Q: The target is large ribosomal subunit protein uL22 from Candidatus Marinimicrobia.

Target sequence: MKAVAKARFIHQSPRKVRQVLDVVRGKQVEQAMNTLHFMPKKAARVIEKTIHSAVANAVNREGSKVNADNLFIETAFCDEGPRSRRFKARAMGRVNIRRRRSSHLTIIVADKEAKN

Starting nanobody, numbered sequentially: QVQLQESGGGLVQAGGSLRLSCAASGSTSNILVMGWYRQAPGKQRELVAAINNRGSPEYANSVKGRFTISRDNAANTVYLQMNSLKPEDTAVYYCNVLKERTPYLVDDYWGQGTQVTVSS

Predicted complex (target, then binder):
């Protein structure tokens, strides 16, 4: 059994998000959440929230037969999201265009089968 | 449901290359992730590489720089190009597909596995 959660239009570059994902990919959810809790990075907060959502999806949508203590982060992707353009009026009639990077995060949690 | 046809395994000397292919057929709508796992004797099955439907790959650290995953969405086929093979890459390689059942749940499908053997 596997559950997915997605967070879209994250206002962080994919590179920054992936740096944090690399730390937690493959870990048991409880270990990952503890690691993220003490990271002083914005990406860690978004990843914590997304993991929490994936766990909730596993527990609530599979009829509560899933033990959250047995979940691990099997797969995690960060895709480049759309780059938005921001226009700022400036003196002398100029318009500045800022490129804002965004990210789309996908986290998949899975049961550990038969862990002996 | 989804049937997976793997090909490309075999025996190769260290430093050599192999290319694995896996074609998905049947109910192939909403395939989110295609990828490869491997299991060596006495070890647990581990992720080797995965690629999502937008083309973003993920690799195990042990294969980064040597393996390349790619995907043809129109053909529902995933490929694994394995270069600079080492004896520790010897394993049964399993194709894996994650298909969305709902926006929150995925079902996984597995191939029967193909043996890759790297001799020293």
């Amino acid at each position: 059994m596997k559950a997915v959660a997605k967070a879209r239009f994250i206002h962080q570059s994919p590179r920054k998000v992936r740096q944090v994902l690399d730390v937690v990919r493959g870990k048991q959810v409880e270990q990952a959440m503890n690691t993220l809790h003490f990271m002083p990075k914005k990406a860690a907060r978004v990843i914590e929230k997304t993991i929490h959502s994936a766990v909730a999806n596993a527990v609530n949508r599979e009829g509560s037969k899933v033990n959250a203590d047995n979940l691990f982060i099997e797969t995690a992707f960060c895709d480049e999201g759309p780059r938005s353009r921001r226009f700022k009026a400036r003196a002398m009639g100029r318009v500045n265009i800022r490129r804002r990077r965004s990210s789309h995060l996908t986290i998949i949690v899975a049961d550990k089968e038969a862990k002996n | 449901q989804v049937q997976l046809q793997e090909s490309g395994g075999g025996l190769v000397q260290a430093g050599g290359s192999l290319r694995l292919s896996c074609a998905a057929s049947g109910s192939t709508s909403n395939i989110l992730v295609m990828g490869w796992y491997r299991q060596a004797p006495g070890k647990q099955r581990e992720l080797v590489a995965a690629i999502n439907n937008r083309g973003s790959p993920e690799y195990a650290n042990s294969v980064k720089g040597r393996f390349t995953i790619s995907r043809d969405n129109a053909a529902n086929t995933v490929y694994l190009q394995m270069n600079s093979l080492k004896p520790e890459d010897t394993a049964v390689y399993y194709c894996n597909v994650l298909k969305e059942r709902t926006p929150y749940l995925v079902d996984d499908y597995w191939g029967q596995g193909t043996q890759v053997t790297v001799s020293s």

A: All structures and binding effects here come from a computer model, not from measurement.

Q: What does S56D + Y104W do to the nanobody?

A: It makes a far poorer predicted binder, with no reliable placement on the target. In the starting design, S56 in CDR2 hydrogen-bonds to target D79, while Y104 in CDR3 pairs its backbone with target V4 and rests against N57 and R61. An aspartate might repel D79, but either swap could be responsible.

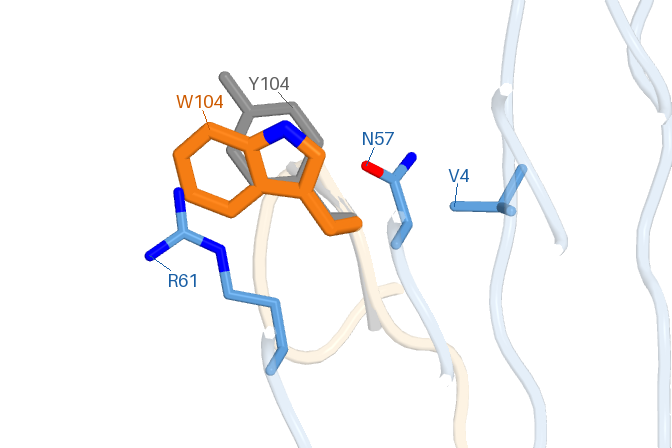
Y104W beside target V4, N57 and R61, with the old side chain gray, the new one orange and target residues blue. Here and below, any dashes link polar atoms that lie close in one sampled model; the discussion ignores those that don't recur across predictions.

Q: How does N96D + L105I fare, both in CDR3?

A: It ranks far below the start, and the model cannot settle on a pose. Binder N96 has no consistent contact to lose, whereas L105 lies against target A3 and R61. Isoleucine branches closer to the backbone and may fit less well there, or the new charge at 96 may disturb the loop's base.

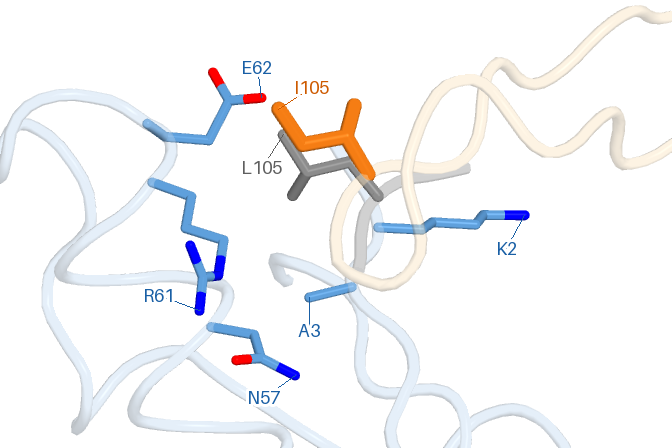
L105I overlaid on the earlier pose, near target A3, N57 and R61.

Q: What about V33I + L105W?

A: The calculation disfavors it relative to the start. In CDR1, I33 meets target F77 just as valine does. W105 keeps target R61 but loses A3, and nearby packing goes too: binder Y104 against R61, and binder D108 against target K2. The bulky indole may be pushing CDR3 out of place.

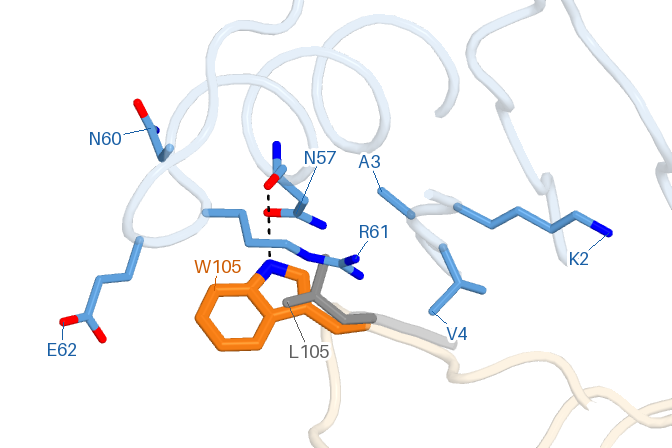
L105W among target K2, A3, N57 and R61.

Q: And R54S + D108H?

A: That pair ranks much lower than the start and has no trustworthy pose. Binder R54 ordinarily leans on target D79, albeit near the like-charged R8, and binder D108 forms a salt bridge with target K2. Each swap removes a charge that complements its partner, which plausibly costs the interface at both loops.

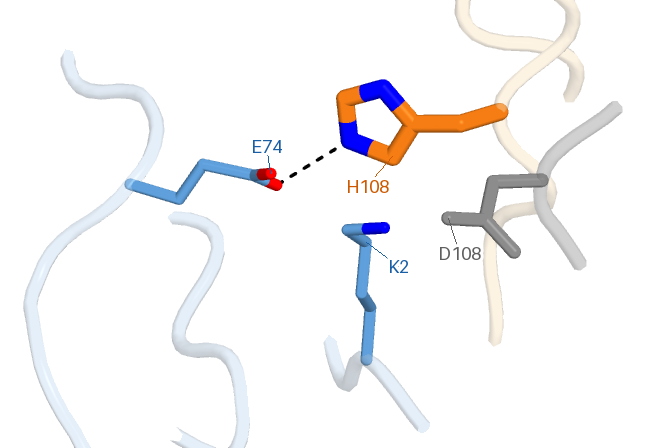
D108H with target K2 and E74.

Q: How does N52Y + Y104W compare?

A: It is a far poorer predicted binder than the start, again without a dependable pose. Binder N52 both touches target F77 and hydrogen-bonds to D79, a dual role that a much longer tyrosine may be unable to fill. Y104W, at the contact with target V4, N57 and R61, now features in two losses, though never alone.

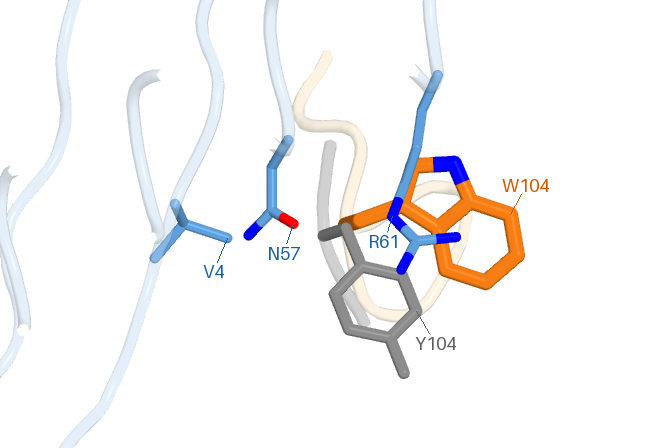
Y104W superimposed on the earlier pose, by target V4, N57 and R61.

Q: What happens with A50V + L105Y?

A: It ranks higher and becomes the running best, with both swaps kept. In CDR2, A50 only grazes target F77, while the larger valine sits against the ring. Y105 retains leucine's contacts with target A3 and R61, adds M1 and N57, and hydrogen-bonds to the N57 backbone. Tyrosine's flat ring and polar tip seem suited to this partly polar patch, although either swap may supply the gain. It comes despite binder Y104 leaving R61, and despite like charges drawing closer: binder E58 to target D22, and binder R101 to target R61.

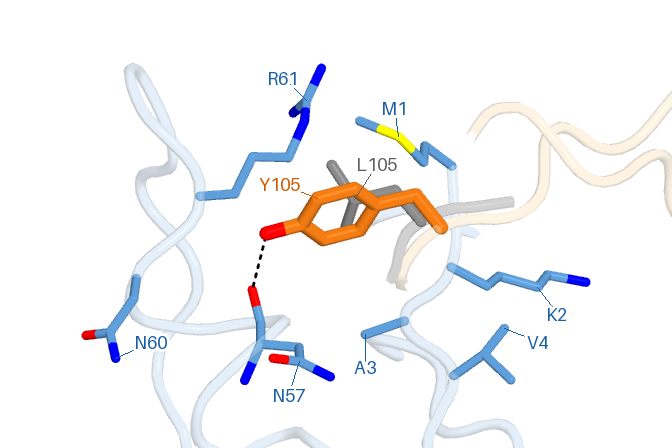
L105Y among target M1, A3, N57 and R61.

Q: Where does N52D + V106S land?

A: Far below the running best, with no credible pose. N52D puts a negative charge where the binder hydrogen-bonds to acidic target D79. Binder V106 pairs its backbone with target K2 and nestles against K2 and V4. Serine offers less nonpolar surface and less preference for an extended backbone, so both swaps could hurt.

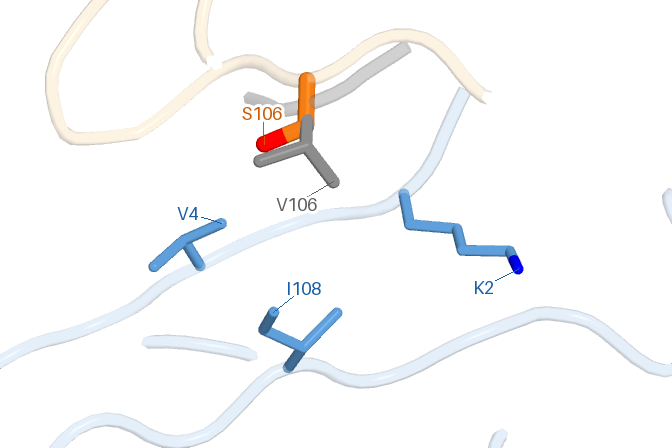
V106S placed on the earlier pose, near target K2, V4 and I108.

Q: What is the result of P103L + D107S?

A: It is strongly disfavored. Binder position 103 only brushes target V4 with either side chain, and S107 loses aspartate's faint contact with target M1. Yet the pose shifts, and binder Y105 comes away from M1 and A3. These peripheral residues may influence how CDR3 presents its contacting ones.

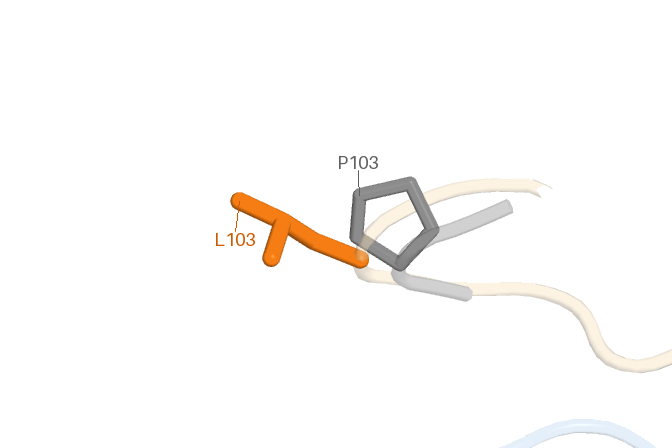
P103L, with no target residue near enough to be drawn.

Q: How about V33I + L98P?

A: The pair ranks far lower, and its placement is unreliable. Binder V33 rests on target F77, while L98 in CDR3 only skims target K2, T75 and I108. Proline removes a backbone hydrogen-bond donor and may distort the loop's base, but V33I, also part of an earlier loss, could contribute.

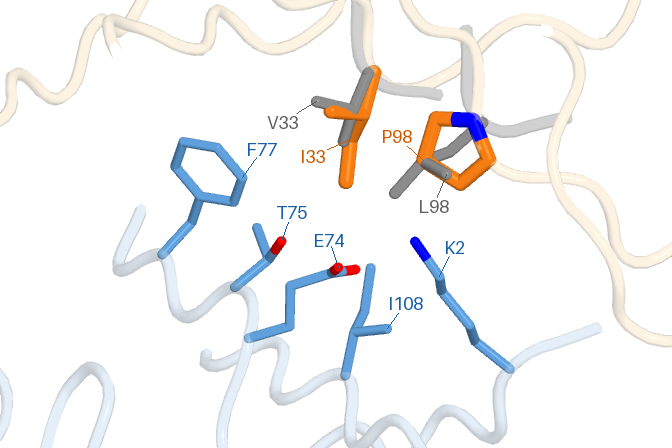
V33I + L98P overlaid on the earlier pose, with target K2, T75, F77 and I108.

Q: What comes of S56Y + Y104R?

A: A better predicted binder, so both swaps enter the running best. Y56 gives up serine's hydrogen bond to target D79 and instead lies against R18 and hydrogen-bonds to it. Aromatic rings often pair well with arginine. Binder R104 keeps tyrosine's backbone bond to target V4 and its contact with N57. The visible change is at 56, though the pair cannot be separated.

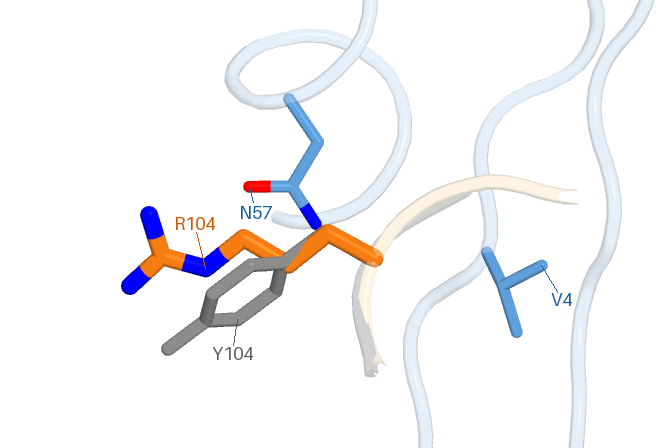
Y104R beside target V4 and N57.

Q: How does E58D + L98K do?

A: It ranks much lower than the running best and yields no convincing pose. Binder E58, in CDR2, forms a salt bridge with target R25 but also sits near acidic D22. Aspartate may keep that repulsion while pairing less well with R25. Meanwhile K98 introduces a positive charge where leucine lightly touches target K2, another possible conflict.

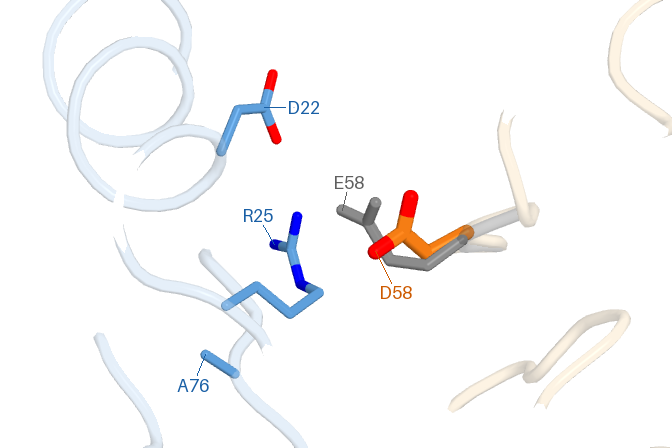
E58D set onto the earlier pose, near target D22, R25 and A76.

Q: And Y56P + E100Y?

A: The calculation heavily disfavors it. Binder P56 still touches target R18 but loses the hydrogen bond. In CDR3, E100's salt bridge to target K6 becomes a hydrogen bond from tyrosine. The binder's G55 backbone gains a bond to target D79, apparently too little to offset the changes at those two basic residues.

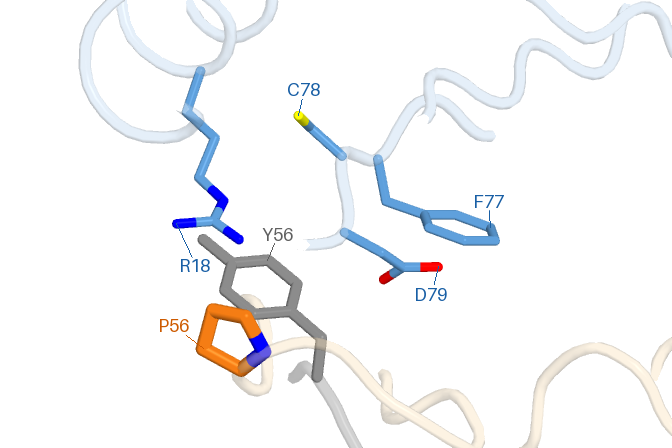
Y56P with target R18, F77 and D79.

Q: What does R104D + Y105T give?

A: A far poorer predicted binder. D104 preserves the contacts with target V4 and N57, but T105 holds only R61, losing M1, A3 and N57. The backbone bond between binder V106 and target K2 also disappears, despite a new salt bridge from binder D107 to R61. The large ring at 105 may help hold this stretch against the target's strand.

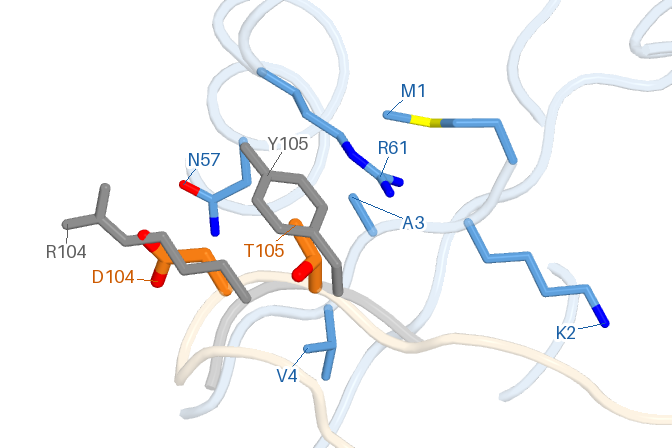
R104D + Y105T alongside target M1, K2, A3, V4, N57 and R61.

Q: How is R54G + R101Y judged?

A: It ranks lower than the running best. Binder R54 lies against target D79, which glycine scarcely reaches. Position 101 in CDR3 has no lasting contact with either side chain here. Losing a long, positive residue beside D79 is a plausible cause, though an indirect effect from 101 remains possible.

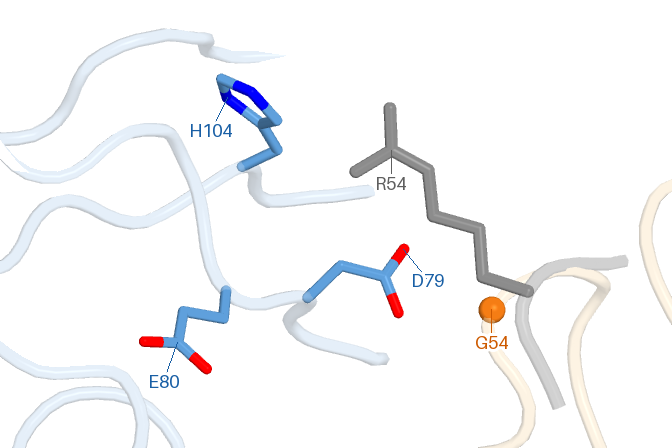
R54G near target D79, E80 and H104.

Q: What about Y56L + D108L?

A: It is strongly disfavored, and no reliable pose emerges. Leucine can reproduce neither binder Y56's hydrogen bond to target R18 nor binder D108's salt bridge to target K2. Both charged target residues would face purely nonpolar side chains, which probably suits them poorly.

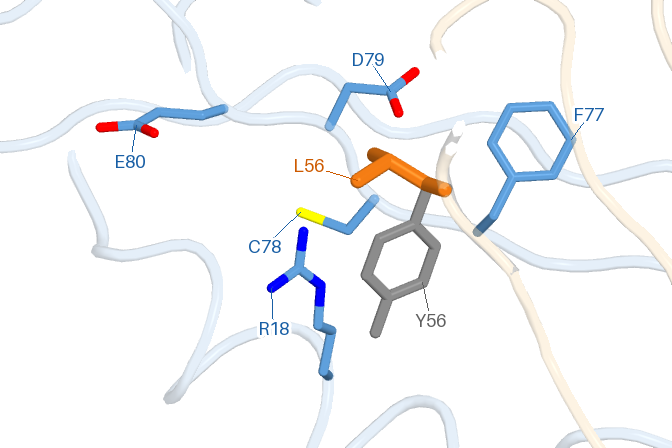
Y56L superimposed on the earlier pose, by target R18, F77 and D79.

Q: Where does R54L + R101G fall?

A: Far below the running best in rank. Binder L54 still sits against target D79, and position 101 again makes no regular contact, so the contacts alone do not explain the drop. Arginine's charge may matter beside D79, or glycine may loosen CDR3.

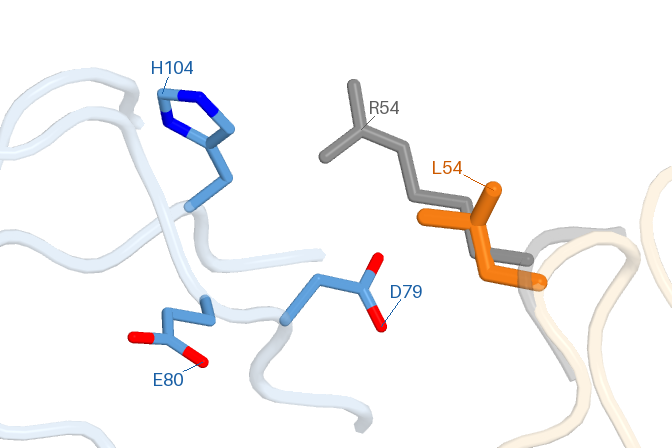
R54L beside target D79, E80 and H104.

Q: How does E58N + P103E turn out?

A: The calculation favors it, and the running best takes on both swaps. Binder N58 stays against target R25, replacing the salt bridge with a hydrogen bond, and no longer holds a negative charge near D22. Relief of that repulsion would fit the loss with the similarly sized but charged aspartate. E103 only brushes target V4, as proline does, but may still share the credit.

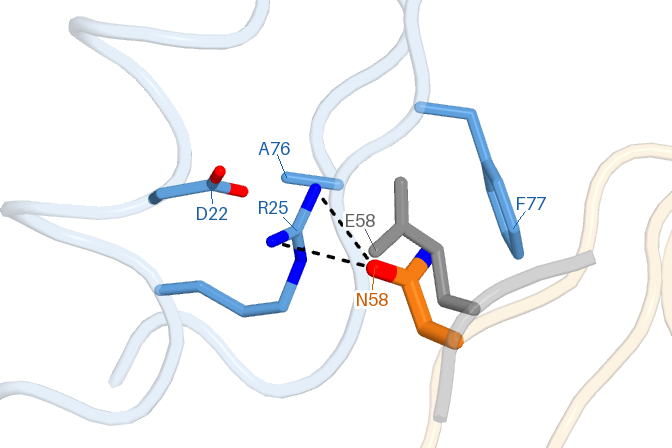
E58N with target D22, R25 and F77.

Q: What does N52Y + Y56E do?

A: It makes a poorer predicted binder than the running best, in which binder Y56 touches both target R18 and F77. E56 gains a salt bridge to R18 but leaves F77. Binder Y52 keeps F77 and hydrogen-bonds to target R25 instead of D79, while binder V33 and V50 both lose F77. The new polar contacts seem not to repay the lost packing around that ring.

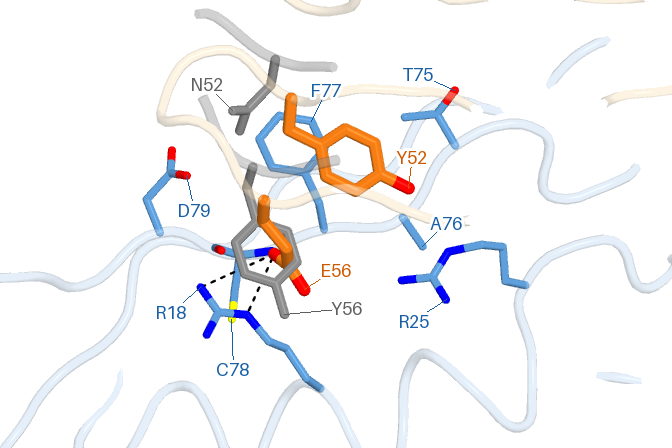
N52Y + Y56E among target R18, R25, F77 and D79.

Q: Which design comes out best overall?

A: The one carrying A50V + S56Y + E58N + P103E + Y104R + L105Y. It ranks far higher than the start, and its interface is confidently predicted.

Its sequence: QVQLQESGGGLVQAGGSLRLSCAASGSTSNILVMGWYRQAPGKQRELVAVINNRGYPNYANSVKGRFTISRDNAANTVYLQMNSLKPEDTAVYYCNVLKERTERYVDDYWGQGTQVTVSS

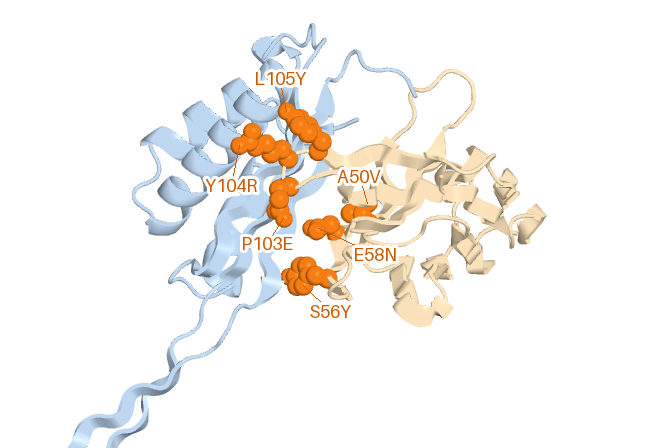
The whole final complex, with the target pale blue, the binder pale orange and side chains differing from the start as orange spheres.

Q: What does this target want from a binder?

A: The predictions favor two contact regions, though paired swaps leave each residue's contribution inferred. One centers on target F77, surrounded by the binder's small nonpolar V33 and V50, compact polar N52 and aromatic Y56. Around that cluster, binder N52 and R54 meet target D79, and Y56 meets R18. A neutral hydrogen-bonding residue at binder position 58 suits target R25 with D22 nearby.

The other is the target's first strand and a neighboring helix. The backbones of binder R104 and V106 pair with target V4 and K2. Between them, tyrosine is the favored residue at 105, spanning target M1, A3, N57 and R61. Acidic binder residues at 100 and 108 complement target K6 and K2.

The calculation tends to disfavor acids at binder positions 52, 56 and 58, removal of the charges at 54, 100 and 108, tryptophan at 104 or 105, and smaller branched residues at 105. It also argues against trading packing on F77 or backbone pairing with K2 for an extra salt bridge.